# Review of a minibinder against a Streptococcus suis MucBP domain

The target is a MucBP domain-containing protein from Streptococcus suis.

Target sequence: VYEEVKGDVVVNYVNTDGKVIATPVVDTKATSTGTAYDTTDNKPEKIIEDATGDVYYYKEVQAGSNETGKVVEGTTEVTYVYENAGNVVV

Starting binder sequence: SSPFAKSVVELYDIILDALETGDFTPYFRFLRENPGMSSADILAVWRQAQAAHERRLRRRARRQ

All structures and effects on binding here are inferred from predictions, not measured.

Design 1. Ala5 to Pro and Val9 to Thr send predicted binding sharply downward from the starting binder, the first reference. In the binder's first helix, Ala5 rests on target Val10, and Val9 on target Val10 and Lys29. The variant cannot be placed reliably. Proline may distort the helix, while threonine brings a hydroxyl to a nonpolar contact.

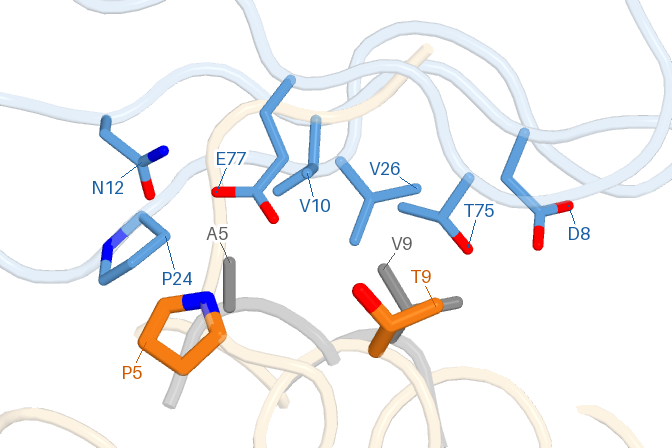
Val9 to Thr and Ala5 to Pro, laid onto the reference pose near target Val10, Pro24 and Val26, with old side chains gray, new ones orange and target residues blue. Throughout, dashed lines are the polar contacts of just the one model drawn; some don't hold up in repeat predictions, and the text doesn't count them.

Design 2. The variant with Ser2 to Val and Ala40 to Ser is predicted to bind more strongly than the reference. In the binder's N-terminal loop, Val2 keeps serine's backbone hydrogen bond to target Glu77 and adds packing against target Asn12. Ser40, in the third helix, only grazes target Thr23 and Asp50. The added packing is the likelier cause, though neither edit is tested alone. This becomes the reference.

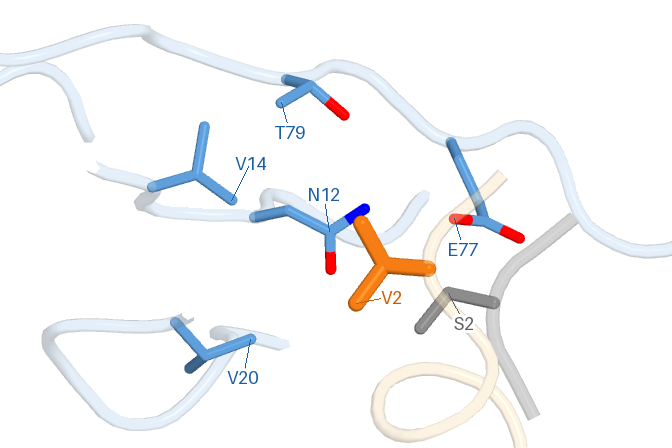
Ser2 to Val beside target Asn12, Val20 and Glu77.

Design 3. Together, Val2 to Ser, Phe4 to Leu, Asp41 to Thr and Gln48 to Glu are computed to underperform the reference badly. No dependable pose emerges. In the reference, binder Phe4 lies against target Pro24, Asp41 hydrogen-bonds to target Thr23, and Gln48 hydrogen-bonds to the backbone of target Pro24 and Val26. Glutamate lacks glutamine's hydrogen-bond donor, one possible cause among several.

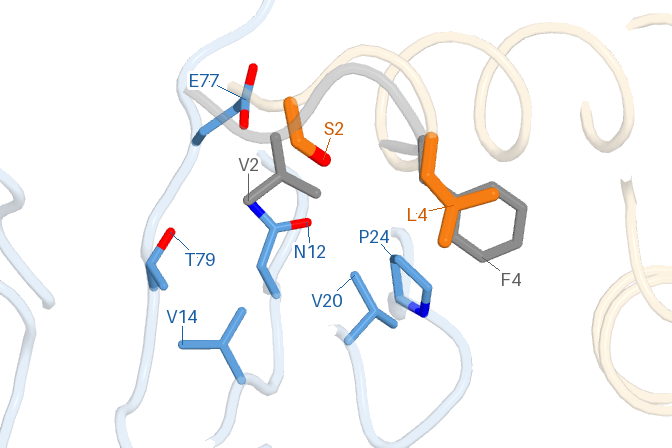
Val2 to Ser and Phe4 to Leu, laid onto the reference pose near target Asn12, Val20 and Pro24.

Design 4. In this model, Ser1 to His and Phe4 to Glu appear to leave the binder much worse at binding. Its position on the target becomes uncertain. Binder Ser1 only brushes target Glu77, so the likelier problem is a charge at position 4, against the nonpolar ring of target Pro24.

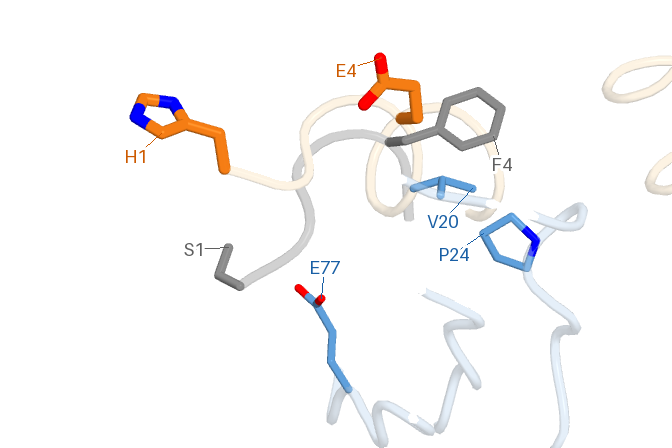
Phe4 to Glu and Ser1 to His, laid onto the reference pose near target Val20, Pro24 and Glu77.

Design 5. With Val2 to Ser, Lys6 to Arg, Ser39 to Ala and Asp41 to Thr in place, the binder is predicted to underperform the reference. Ser2 keeps the backbone bond but gives up the packing on target Asn12, and Thr41 loses the hydrogen bond to target Thr23. Binder Ala5 also leaves target Val10 and Glu77. Arg6 and Ala39 make no lasting contact, so the losses at positions 2 and 41 probably matter more.

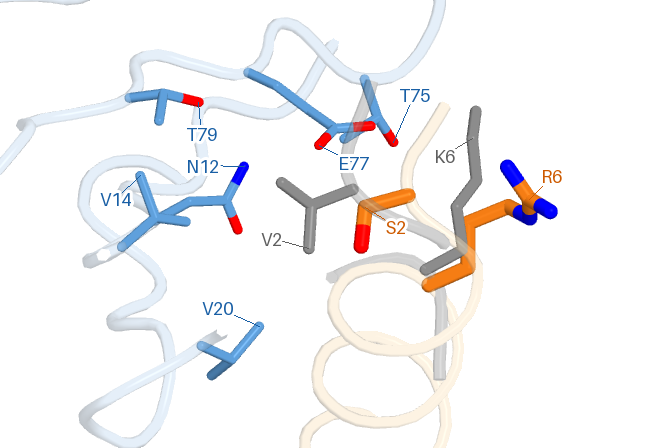
Val2 to Ser and Lys6 to Arg near target Asn12, Thr75 and Glu77.

Design 6. Ser1 to Met and Val2 to Ala push predicted binding steeply down. The model finds no trustworthy placement. Alanine is probably too short to replace valine against target Asn12, but the starting binder docks with a small serine there, so Met1 may share the responsibility.

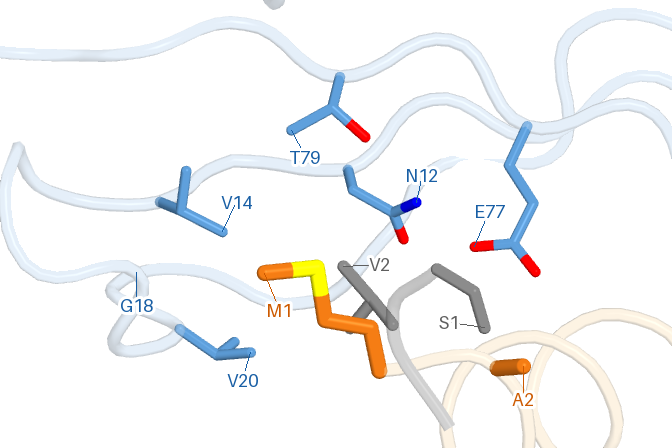
Val2 to Ala and Ser1 to Met near target Asn12, Val20 and Glu77.

Design 7. The variant with Val2 to Leu, Asp13 to His, Asp41 to Phe and Ala44 to Leu is predicted to be a far weaker binder than the reference. Its pose is unresolved. The edits remove the aspartates that form a salt bridge with target Lys29 and a hydrogen bond with target Thr23. Phe41 and Leu44 may also crowd Thr23, which binder Ala44 already touches. Leu2 cannot be judged separately.

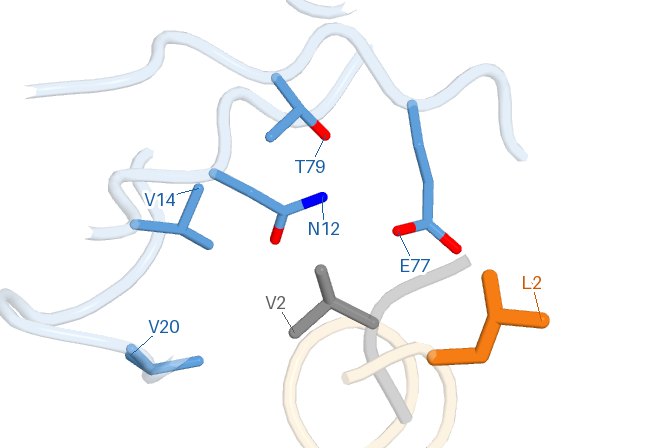
Val2 to Leu beside target Asn12, Val20 and Glu77.

Design 8. The pair Tyr12 to Ile and Gln48 to Val is computed to fall far short of the reference. No convincing complex forms. Binder Tyr12, in the first helix, spans target Val26 and Lys29, which isoleucine may be too short to do. Valine's side chain cannot make Gln48's hydrogen bonds to the target backbone.

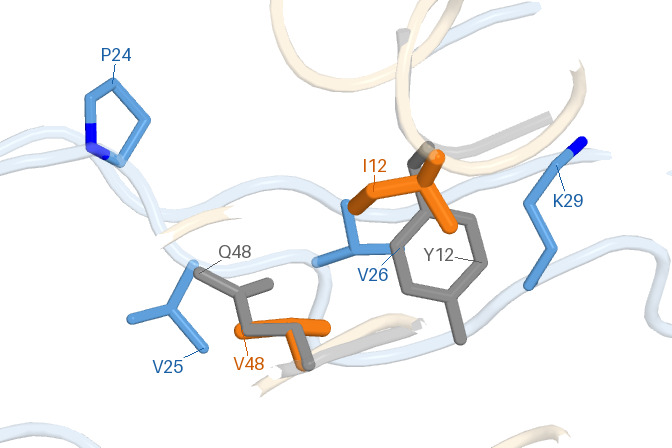
Gln48 to Val and Tyr12 to Ile, laid onto the reference pose near target Pro24, Val25, Val26 and Lys29.

Design 9. In this model, Ser1 to Glu, Lys6 to Glu, Tyr12 to Leu and Ala44 to Val appear to weaken binding greatly. Glu6 sits close to target Glu77, where like charges should repel. The pose shifts, and binder Val2 loses its hold on target Asn12 and Glu77. Leu12 reaches target Val26 but no longer Lys29. Val44 still meets target Thr23, and Glu1 has no stable partner.

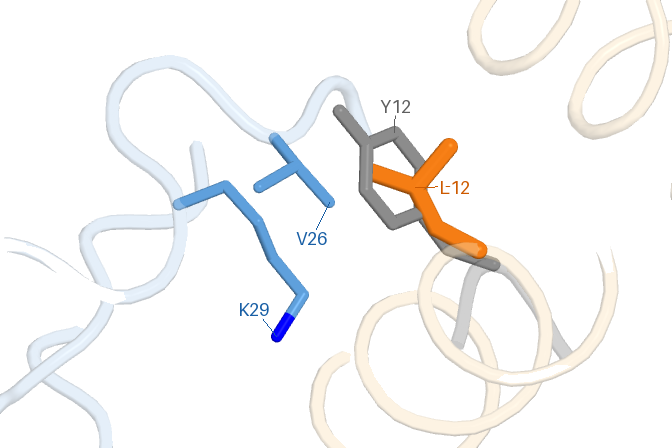
Tyr12 to Leu beside target Val26 and Lys29.

Design 10. With Asp13 to Ser, Asp41 to Met, Ala44 to Arg and Gln48 to His in place, the binder is expected to trail the reference by a wide margin. It cannot be docked with confidence. The side chains making polar links to target Lys29, Thr23 and the Pro24 and Val26 backbone all change, and a long arginine replaces a small alanine against Thr23. Any of these could be responsible.

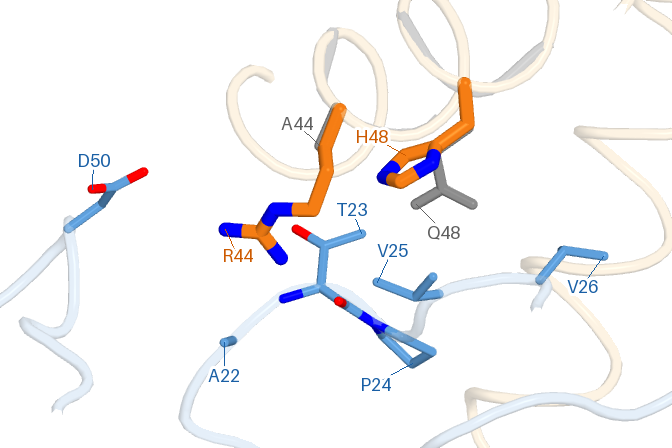
Gln48 to His and Ala44 to Arg, laid onto the reference pose near target Thr23, Pro24, Val25 and Val26.

Design 11. Ser7 to Leu and Val9 to Met move predicted binding upward. Binder Val9 packs only on target Val10 in the reference, whereas the longer, flexible methionine also reaches target Asp8 and Thr75. Binder Ser40 settles against target Asp50, while Ala5 leaves target Glu77. Leu7 makes no persistent contact, so Met9 is the likelier contributor, although leucine may help by favoring the helix. This becomes the reference.

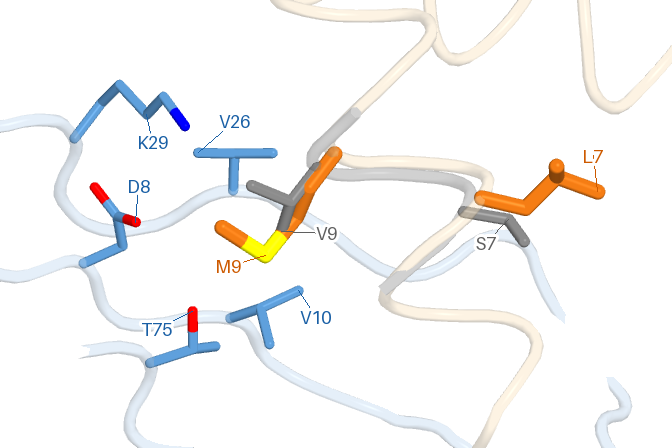
Val9 to Met and Ser7 to Leu near target Asp8, Val10 and Thr75.

Design 12. The variant with Ser39 to Ala and Glu54 to Ala is about level with the reference in predicted binding. Both positions lie in the binder's third helix and make no regular target contact before or after, which fits the result. The edits are not kept.

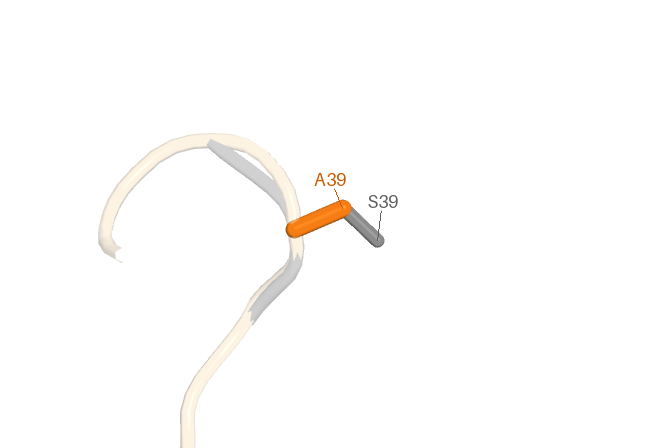
Ser39 to Ala, with no target residue close enough to draw.

Design 13. The set Val2 to Ile, Phe4 to Leu, Glu54 to Ala and Arg56 to Glu is computed to outperform the reference. Ile2 keeps valine's contacts and extends to the nonpolar target Val20. Leu4 still covers target Pro24, so an aromatic ring seems unnecessary there. Binder Met9 trades target Thr75 for Val26, while Ala54 and Glu56 stay off the interface. Isoleucine's reach is a plausible cause, but it is not isolated. This becomes the reference.

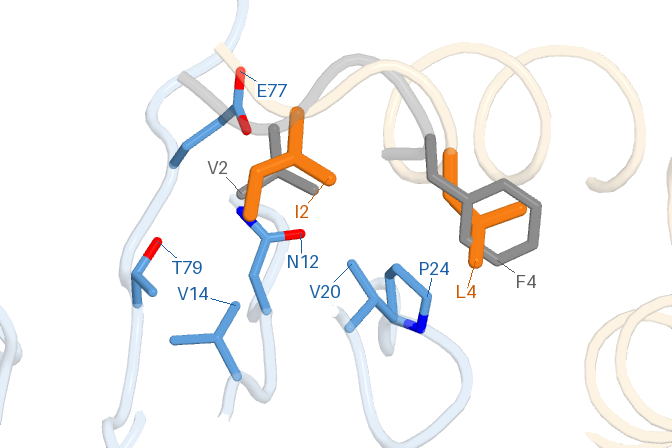
Val2 to Ile and Phe4 to Leu near target Asn12, Val20, Pro24 and Glu77.

Design 14. In this model, Ile2 to His and Asp41 to Gly appear to make the binder much poorer at binding. His2 retains isoleucine's contacts, adds a hydrogen bond to target Asn12 and reaches target Val14. Gly41, however, loses the hydrogen bond and nearly all contact with target Thr23, and may loosen the third helix. That loss probably outweighs any gain, though histidine may carry its own cost.

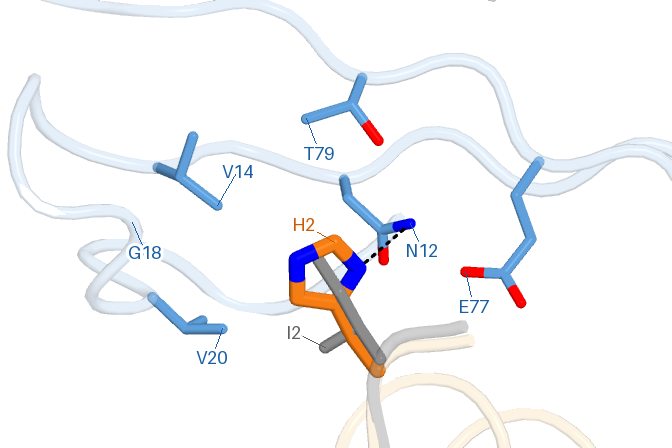
Ile2 to His beside target Asn12, Val14, Val20 and Glu77.

Design 15. With Ile2 to Tyr, Tyr12 to His, Ala44 to Ser and Gln48 to His in place, the binder is predicted to rank far below the reference. Tyr2 adds packing on target Val14 and Thr79 and a hydrogen bond to target Gln62, and Ser44 stays on target Thr23. But His12 loses target Lys29, and His48 touches target Val25 without glutamine's backbone bonds. Extra contact at position 2 again seems unable to offset losses elsewhere.

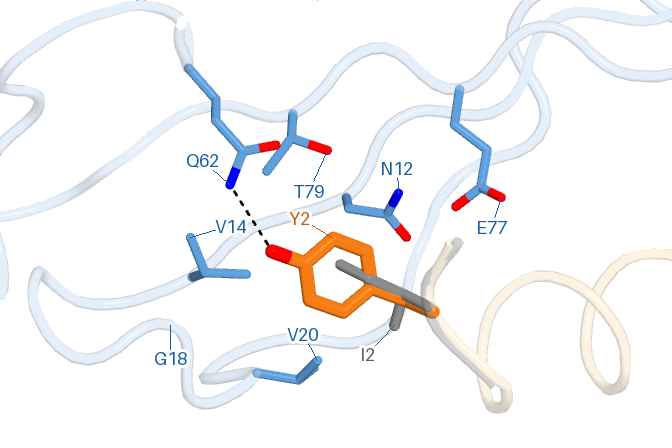
Ile2 to Tyr beside target Asn12, Val14, Val20, Gln62 and Thr79.

Design 16. Ile2 to Ala, Ala5 to Lys, Asp41 to Asn and Gln48 to Phe lower predicted binding drastically. The binder has no settled position. Lysine may not fit where Ala5 nestles against target Val10 and Pro24, Ala2 offers less packing surface, and the Phe48 side chain cannot hydrogen-bond to the target backbone. The effect of the milder Asn41 is obscured.

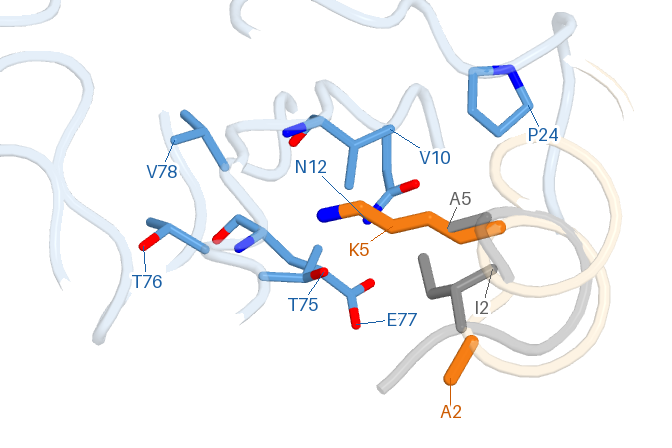
Ile2 to Ala and Ala5 to Lys, laid onto the reference pose near target Val10, Asn12, Pro24 and Glu77.

Design 17. The variant with Ile2 to Ser, Ala5 to Ser, Met9 to Val and Gln48 to Glu is expected to bind far more weakly than the reference. No reliable pose is found. Positions 2 and 9 revert to shorter side chains, giving up Met9's spread across target Asp8, Val10, Val26 and Lys29. Since the starting binder docks with Ser2 and Val9, suspicion falls more on Ser5 against nonpolar target Val10 and on Glu48 facing the target backbone.

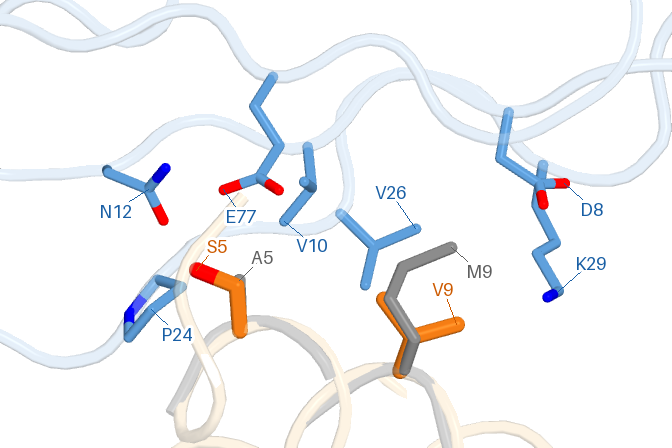
Met9 to Val and Ala5 to Ser, laid onto the reference pose near target Asp8, Val10, Pro24 and Val26.

Design 13 is the best overall, with a confidently modelled interface and far better predicted binding than the start. It carries Ile2, Leu4, Leu7, Met9, Ser40, Ala54 and Glu56.

Final binder sequence: SIPLAKLVMELYDIILDALETGDFTPYFRFLRENPGMSSSDILAVWRQAQAAHARELRRRARRQ

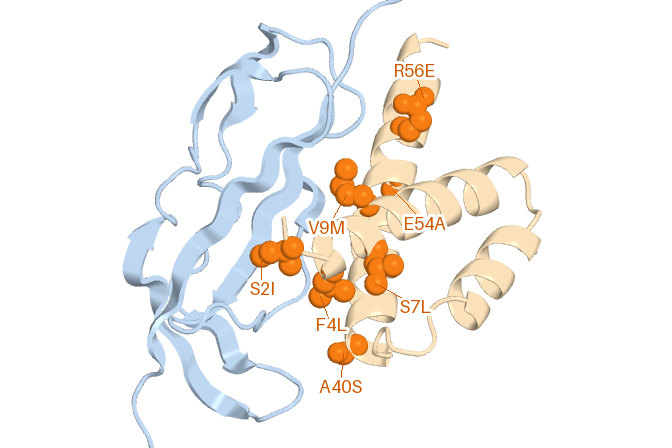
The final complex, with the target pale blue, the binder pale orange and side chains that differ from the start as orange spheres.

Every design combines edits, so preferences at single positions remain inferences. The predictions favor nonpolar packing from the binder's N-terminal loop and first helix. Position 2 suits valine or isoleucine against target Asn12, with isoleucine reaching Val20 and the backbone bonded to Glu77. Leucine or phenylalanine at 4 and Val8 cover target Pro24, a small Ala5 fits against target Val10, and a long Met9 spans the surface around it.

The predictions also favor keeping binder Tyr12 across target Val26 and Lys29, Asp13 paired with Lys29, Asp41 and a small Ala44 at target Thr23, and Gln48 bonded to the backbone of target Pro24 and Val26. Every design that replaces one of these has poorer predicted binding. They argue against proline or lysine at 5, a negative charge facing target Pro24 or Glu77, and giving up these anchors while adding contacts elsewhere.